The target was a type II toxin-antitoxin system PemK/MazF family toxin.

Target sequence: MYEFGEVINAEVQFTDTFETKIRPAVVLFEELGNIVIIGITSNLEMKGIPLTKKEGAIKDSVIKLNYIFTISEKMVKKSLFNLSKEKKKILFDEITKRLRIN

Starting binder: GESAFEAMVEKMAQKMSDEELEKMFERAAERRNYALLLLPGLVRAYVELNLEDPKGKPFSGGFSAKEYKKFAARLSRAARRAFEKMRRRRARQ

The predicted pose of the binder on its target:
């Protein structure tokens, strides 16, 4: 069972050959065997929320607010760590800023 | 902030019918409004984040955790109905 702000490694399918690569991501929520995640990149020039090695990342990284997608729970390879409460609230606030009903 | 999120969600719960919520999700899907499509999960995450913290902020708008969970369920049902309706339209085309 995966929780909001849990950092995972997951297999993500990129090519027509059905090859996969393991990539880090942050869990947003789990629903009926599927997991909605937000991607992490080591490209520090991309906009997003910083995630540092001291916080648990392998490299200094950025949580990419525009890379949200759904994977099967079966594609999760490893749970790495949980974001701090402070970082979870920053992530939540940044996602909710994009809510525009009107 | 969190108080703006609470105010928005509570207003939606009080003022929008299930049919209006369904239409909202249809438009969000058509326009690729990903933040809005995440709303059911965001409401659930909000409750969990605040309930799991012994020093968490009280809900400022007066809704209980139970009321937020009920509204999250309404949102999830509306989203499912919107996506099923859209899927059936594509199958007929």
């Amino acid at each position: 069972m995966y929780e909001f702000g849990e950092v995972i490694n997951a297999e993500v399918q990129f090519t027509d050959t059905f090859e996969t690569k393991i990539r880090p991501a942050v869990v947003l929520f789990e629903e009926l065997g599927n997991i909605v995640i937000i991607g992490i990149t080591s490209n520090l020039e991309m906009k997003g929320i910083p995630l540092t090695k001291k916080e648990g990342a392998i490299k200094d990284s950025v949580i990419k607010l525009n890379y949200i997608f759904t994977i099967s729970e079966k594609m999760v390879k490893k749970s790495l760590f949980n974001l701090s409460k402070e970082k979870k609230k920053i992530l939540f606030d940044e996602i909710t800023k994009r809510l525009r009903i009107n | 902030g969190e108080s703006a999120f609470e105010a928005m969600v509570e207003k939606m719960a009080q003022k929008m019918s299930d049919e209006e919520l369904e239409k909202m999700f249809e438009r969000a899907a058509e326009r690729r409004n990903y933040a809005l499509l995440l709303l059911p999960g965001l409401v659930r995450a909000y409750v969990e984040l605040n309930l799991e913290d012994p020093k968490g902020k009280p809900f400022s708008g007066g809704f209980s955790a139970k009321e937020y969970k009920k509204f999250a369920a309404r949102l999830s049902r509306a989203a499912r109905r919107a996506f099923e309706k859209m899927r059936r339209r594509r199958a007929r085309q």

All structures and binding effects here were computed rather than measured, and may be mistaken.

## Variant 1: Leu42→Val

Leu42, in the binder's third helix, packed against the target's Phe92, Ile95 and Leu99. Grafting Leu42→Val onto the starting design, the first reference, greatly loosened its predicted grip, and the mutation was dropped. No reliable pose emerged. Valine is shorter and branches near the backbone, so it probably could not fill this hydrophobic patch.

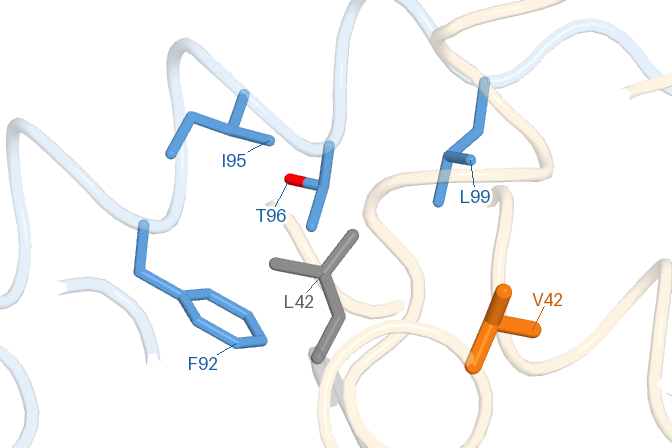
Leu42→Val on the earlier pose near target Phe92, Ile95, Thr96 and Leu99, with the old side chain gray, the new orange and target residues blue. Throughout, dashed lines are the polar contacts of just the one model drawn; the description keeps to bonds found in a majority of the models.

## Variant 2: Phe5→Lys + Met12→Thr

In the binder's first helix, Phe5 lay against the target's Phe92, Thr96 and Leu99, while Met12 grazed its Ile101. The pair amounted to a severe downgrade in predicted binding and was discarded. The complex could not be modelled with confidence. A charge on a largely nonpolar surface was a likely cause, though either mutation could have contributed.

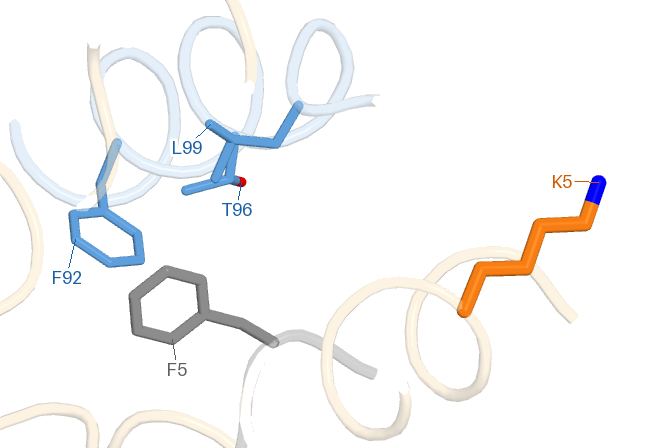
Phe5→Lys on the earlier pose, beside target Phe92, Thr96 and Leu99.

## Variant 3: Phe5→Thr

Here the same ring, covering the target's Phe92, Thr96 and Leu99, was replaced alone. What Phe5→Thr produced was far weaker predicted binding, so the reference stood. Placement was again uncertain. Threonine is uncharged, which suggested that losing hydrophobic bulk here was damaging in itself.

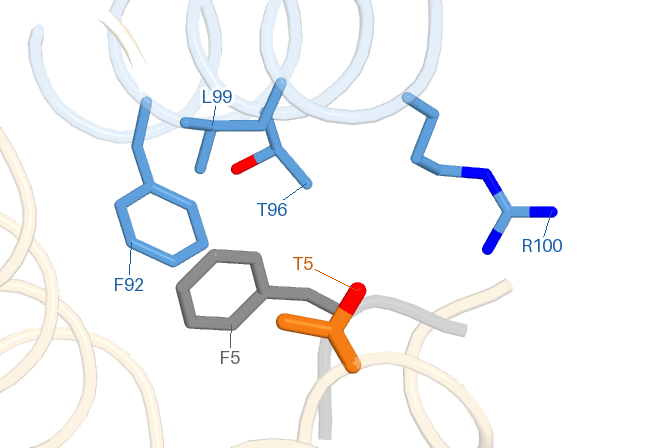
Phe5→Thr with target Phe92, Thr96, Leu99 and Arg100.

## Variant 4: Glu2→Tyr + Ala45→Glu

The binder's Glu2 sat near a like charge, the target's Asp93, and Ala45 in helix 3 touched the target's Phe4 and Phe92. With both mutations in place, the binder was predicted to bind worse, and neither was kept. There was no trustworthy pose to inspect. Pressing a carboxylate against two aromatic rings may have outweighed any relief from repulsion.

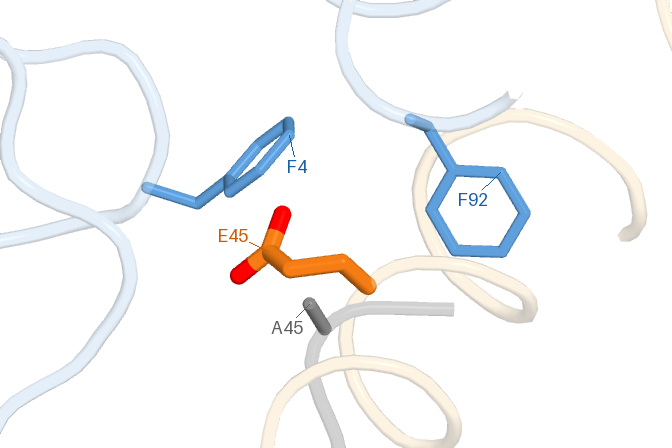
Ala45→Glu beside target Phe4 and Phe92.

## Variant 5: Asn50→Tyr

Asn50, late in the binder's third helix, only brushed the target's Lys89. Once it became tyrosine, binding was expected to increase, and this variant became the reference. Tyr50 packed on the target's Lys89 and Phe92, while the binder's Met12 settled against target Ile101. The ring probably helped by covering both the lysine's aliphatic stem and the neighbouring phenylalanine.

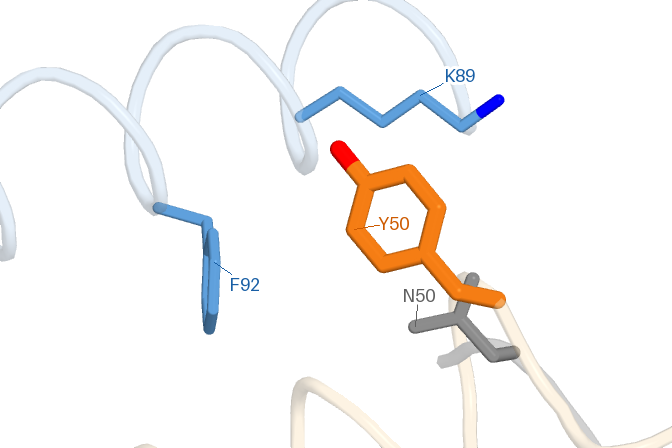
Asn50→Tyr with target Lys89 and Phe92.

## Variant 6: Met24→Trp

Met24, in the binder's second helix, had marginal contact with the target's Ile101. Introducing tryptophan loosened the predicted grip, and methionine stayed. Trp24 found no lasting partner on the target. The binder's Phe5 and Met8 lost contact with target Leu99, and its Asn33 lost a hydrogen bond to the target's Arg100 backbone. The bulky ring may have disturbed the binder's own helix packing.

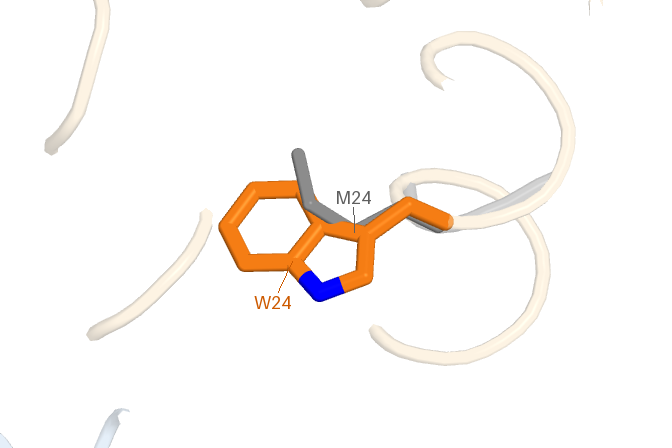
Met24→Trp, with the old binder laid onto the new pose and no target residue near enough to draw.

## Variant 7: Gly1→Ser + Glu2→Leu

In the current reference, neither of the binder's first two residues touched the target consistently. The pair counted as an upgrade to predicted binding and was carried forward. Ser1 still made no steady contact, and Leu2 just reached the target's Phe92. Replacing an acid near the target's Asp93 with a nonpolar group may have helped, but such light contact explained little, and the mutations were not separated.

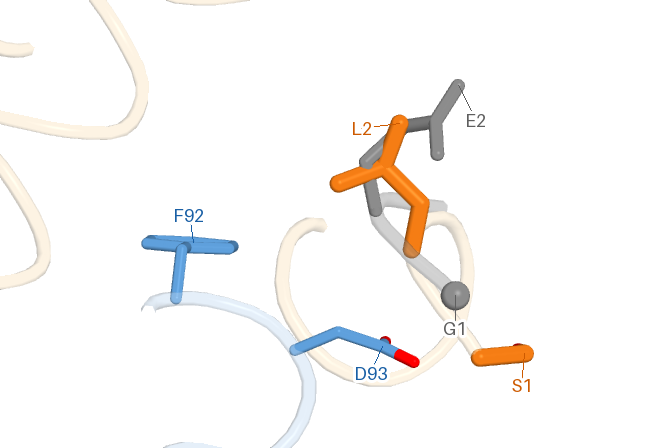
Gly1→Ser + Glu2→Leu near target Phe92 and Asp93.

## Variant 8: Leu38→Ala + Phe63→Met + Phe83→Trp

Leu38 in helix 3 rested on the target's strand residues Leu28, Phe29 and Val36. The binder's Phe63, in a loop, and Phe83, in helix 4, had no stable target contacts. Together the mutations produced much tighter predicted binding, giving a new reference.

Ala38 retained the target's Leu28 and Val36, Trp83 reached its Glu31 and Asn34, and Met63 stayed out of contact. The binder's Tyr34 gained target Phe69 and Thr70, and its Leu2 packed on Phe92, although its Ala35 and Leu42 gave up some packing. A smaller residue at 38 may have let the binder settle against the strands while tryptophan extended the interface, but no mutation could be credited alone.

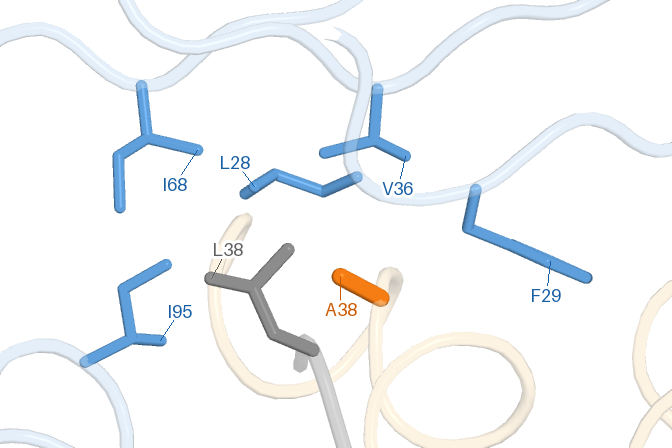
Leu38→Ala among target Leu28, Phe29, Val36, Ile68 and Ile95.

## Variant 9: Tyr46→Phe

Tyr46 in the binder's third helix leaned on the target's Phe92. With phenylalanine in its place, modelled binding was about the same, and the reference was retained. Phe46 made the same contact, suggesting that the hydroxyl added little to the ring.

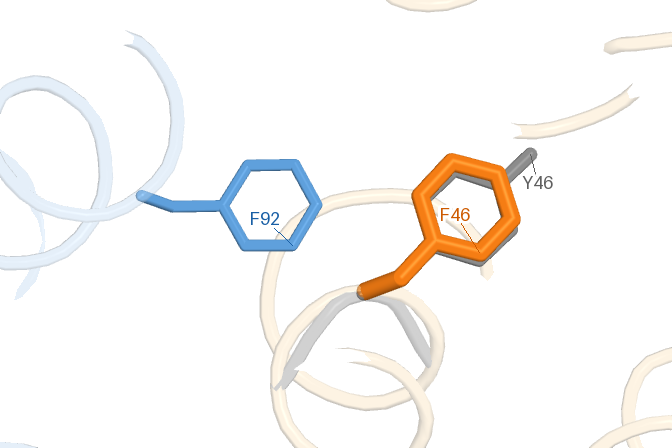
Tyr46→Phe against target Phe92.

## Variant 10: Arg27→Ala

Arg27 in the binder's second helix skimmed the target's terminal Asn102. After Arg27→Ala, binding was expected to stay level, and the mutation was not adopted. Ala27 packed on Asn102, so the long, charged side chain seemed dispensable at this edge.

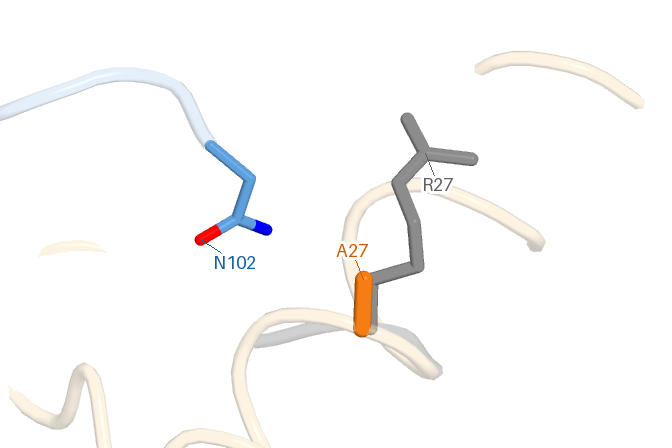
Arg27→Ala beside target Asn102.

## Variant 11: Arg80→Val

Arg80 in the binder's fourth helix lay along the target's Glu31 and Leu32. Grafting in valine left the predicted grip essentially unchanged, and arginine remained. Val80 kept both contacts and added target Asn34. Elsewhere, the binder's Ala35 regained target Arg98 and Leu99, while its Tyr34 lost Phe69 and Thr70. Gains and losses may have cancelled, and the positive charge did not appear essential.

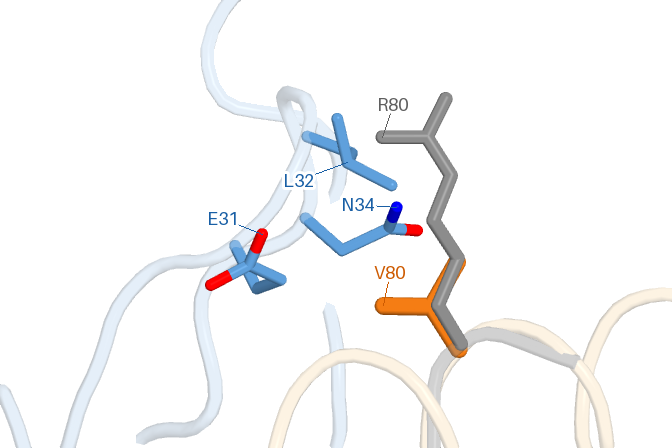
Arg80→Val with target Glu31, Leu32 and Asn34, the old binder laid onto the new pose.

## Variant 12: Leu2→Ile + Phe5→Leu

The binder's Leu2 and Phe5 shared the target's Phe92, with Phe5 also covering Thr96 and Leu99. This pair was best regarded as neutral for predicted binding and was set aside. Ile2 made only glancing contacts, and Leu5 held the target's Phe92 and Thr96 but not Leu99. The binder's Ser1 gained a backbone hydrogen bond to target Thr96. Leucine apparently preserved enough hydrophobic surface, unlike lysine or threonine, though the new bond may have compensated.

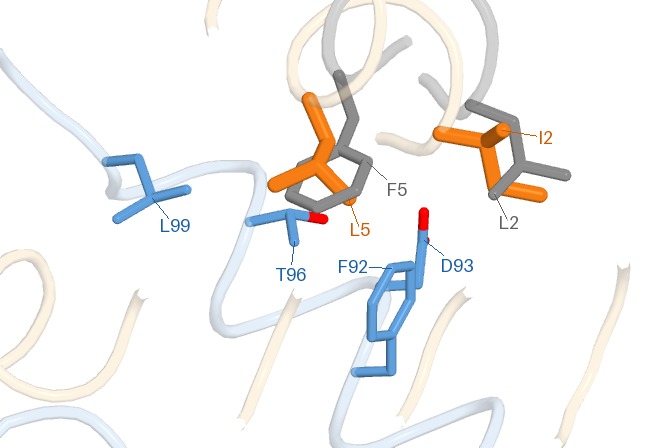
Leu2→Ile + Phe5→Leu with target Phe92, Asp93, Thr96 and Leu99.

## Variant 13: Arg44→Gln

Arg44 in helix 3 had formed a salt bridge with the target's Glu31 in the starting design, but now only grazed its Phe29. What glutamine produced was virtually unaltered predicted binding, so the reference stood. Gln44 had no persistent target contact. With the salt bridge already gone, there was probably little to lose.

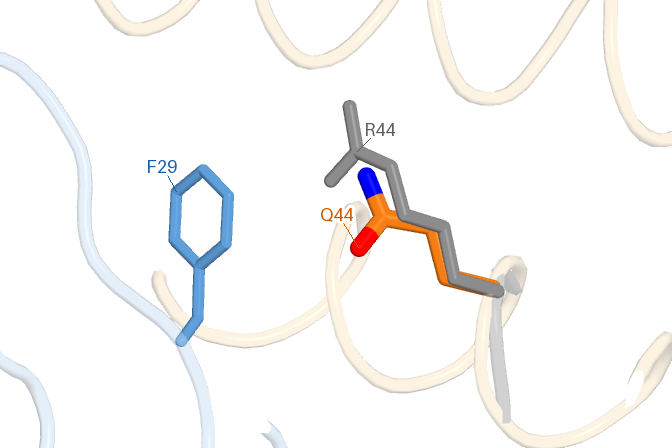
Arg44→Gln near target Phe29.

## Variant 14: Ala38→Tyr

The binder's Ala38 sat against the target's Leu28 and Val36. With tyrosine there, the binder was predicted to bind far worse, and alanine was kept. Tyr38 touched the target's Phe29, Val36 and Ile68, but the binder's Tyr34 lost Ile68 and Phe69, and its Met8 lost Leu99. The binder's Glu48 also approached a like charge, target Glu3. The ring probably wedged the binder out of position, consistent with limited room at 38.

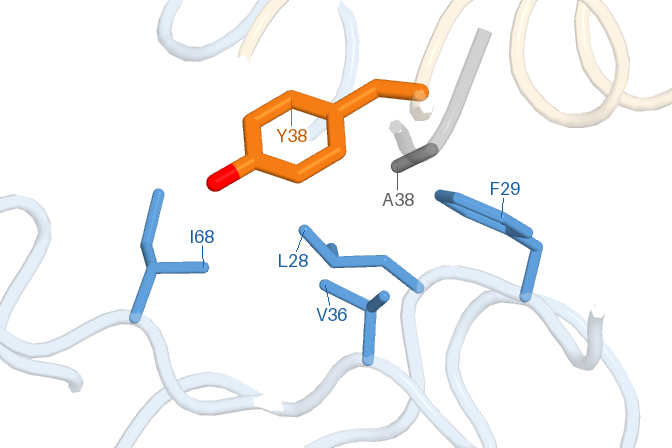
Ala38→Tyr among target Leu28, Phe29, Val36 and Ile68.

## Variant 15: Leu37→Tyr + Trp83→Lys

The binder's Leu37, in helix 3, lightly touched the target's Phe29, Val36 and Thr70, and Trp83 packed on its Glu31 and Asn34. With both replaced, binding was expected to decrease, and the variant was dropped. Tyr37 and Lys83 made only faint contacts, with no salt bridge from lysine to target Glu31. The binder's Phe5 and Met8 also slipped off target Leu99. Losing the broad ring at 83 was a plausible cause, though Tyr37 could have shared responsibility.

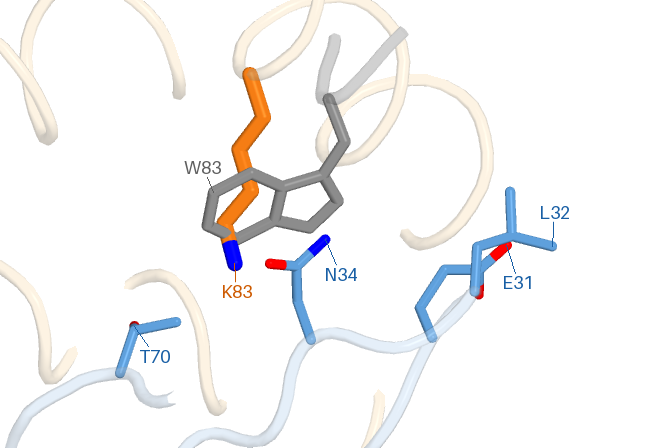
Trp83→Lys with target Glu31, Leu32, Asn34 and Thr70.

## Variant 16: Phe5→Leu + Ser76→Tyr + Arg87→Leu

The binder's Phe5 covered the target's Phe92, Thr96 and Leu99. In helix 4, Ser76 brushed the target's Phe29 and Glu31, and Arg87 its Leu32. Adding all three mutations loosened the predicted grip, and none was retained. Leu5 again missed target Leu99, Tyr76 packed on Phe29, and Leu87 lost steady contact. Since Leu5 had been tolerated in variant 12, the helix 4 mutations were suspects, although Leu5 had different company there.

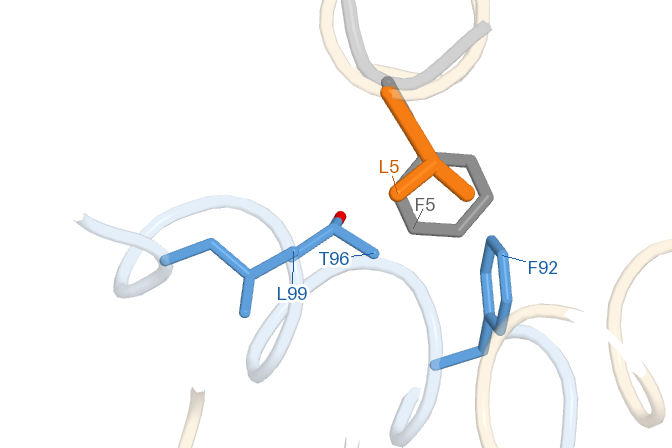
Phe5→Leu with target Phe92, Thr96 and Leu99.

## Variant 17: Met24→Thr + Gly41→Phe

The binder's Met24 now grazed the target's Asn102, while Gly41 in helix 3 lay just within reach of its Phe4, Leu28 and Phe29. The pair represented a downgrade in predicted binding and was discarded. Thr24 brushed target Ile101 and Phe41 packed on Phe29, but the binder's Tyr34 lost Phe69 and Thr70, and its Leu2 lost Phe92. A ring in place of glycine may have shifted the helix, though losing Met24 could also have mattered, as in variant 6.

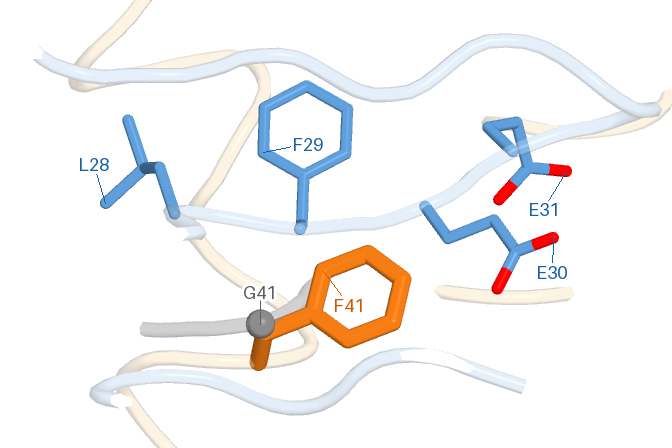
Gly41→Phe beside target Leu28, Phe29, Glu30 and Glu31.

## Variant 18: Ala45→Ile

The binder's Ala45 rested on the target's Phe4. Isoleucine there produced weaker predicted binding, so alanine stayed. Ile45 touched both Phe4 and Phe92 of the target, and the added contact did not explain the decline. Together with the Glu45 variant, this hinted at a space too tight for larger side chains, whatever their polarity.

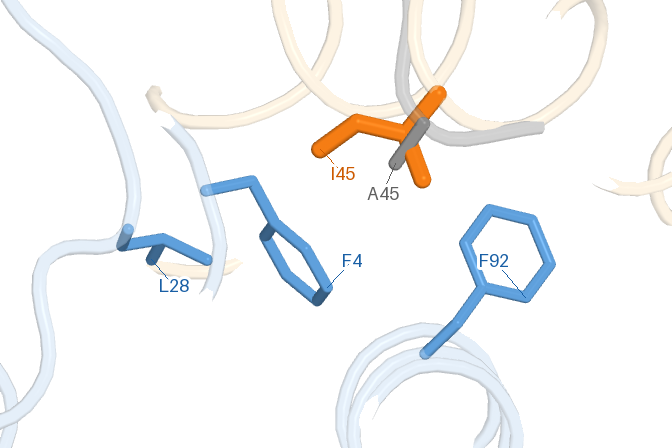
Ala45→Ile among target Phe4, Leu28 and Phe92.

## Variant 19: Asn33→Asp + Tyr34→His + Trp83→Phe

The binder's loop residue Asn33 hydrogen-bonded to the target's Arg100 backbone and Asn102. Tyr34, opening helix 3, packed on the target's Ile68, Phe69 and Thr70, and Trp83 on its Glu31 and Asn34. With the three mutations in place, predicted binding was about the same, and the reference was kept. Asp33 lost both hydrogen bonds, while His34 preserved the packing and added a hydrogen bond to target Thr70, perhaps offsetting the loss. Phe83 kept tryptophan's contacts, suggesting that other rings could serve at both sites.

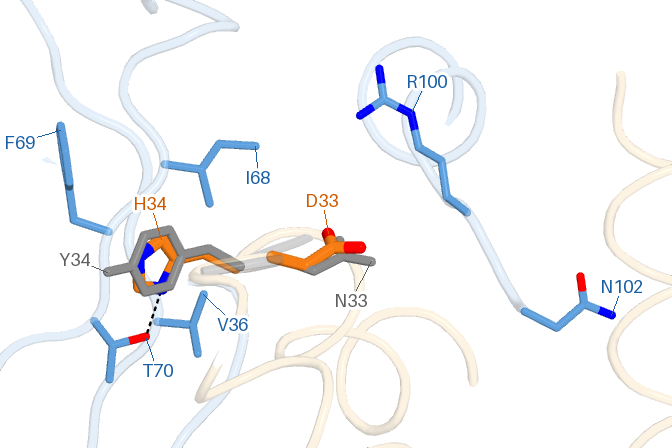
Asn33→Asp + Tyr34→His with target Val36, Ile68, Phe69, Thr70, Arg100 and Asn102.

## The resulting design

The best design was variant 8, carrying Gly1→Ser + Glu2→Leu + Leu38→Ala + Asn50→Tyr + Phe63→Met + Phe83→Trp. It was predicted to bind far better than the starting design, with a confidently modelled interface.

Final binder: SLSAFEAMVEKMAQKMSDEELEKMFERAAERRNYALLALPGLVRAYVELYLEDPKGKPFSGGMSAKEYKKFAARLSRAARRAWEKMRRRRARQ

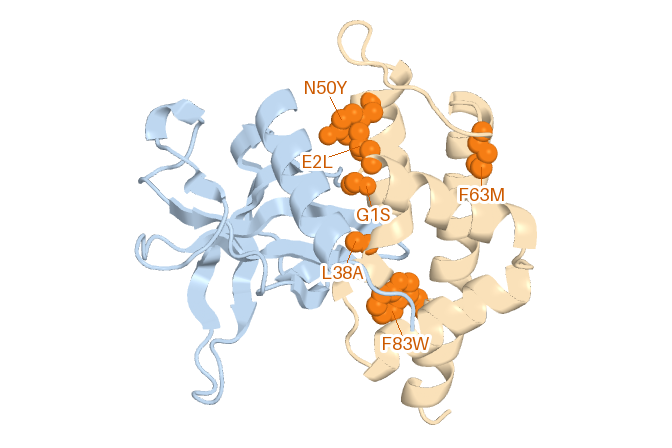
The final complex, with the target pale blue, the binder pale orange and side chains differing from the start as orange spheres.

The predictions favored hydrophobic coverage of the target's Phe92, Ile95 and Leu99: leucine at binder position 42, a large nonpolar residue at 5, and a ring at 46. Tyr50 was the only mutation to improve predicted binding on its own. In the final model it packed on the target's Lys89 and Phe92 and hydrogen-bonded to Asp93. Nearby, the binder's Glu48 formed a salt bridge with target Lys88, and its Asp53 with Lys85 and Lys89, though neither acid was tested.

Against the target's strands, the predictions favored small residues at binder positions 38 and 45, and probably 41, flanked by rings at 34 and 83. Binder positions 27, 44 and 80 tolerated losing arginine. The changes to avoid were shortening Leu42, making position 5 polar, replacing Met24 with a bulky ring, and crowding the small positions of helix 3, where new contacts came with weaker predicted binding.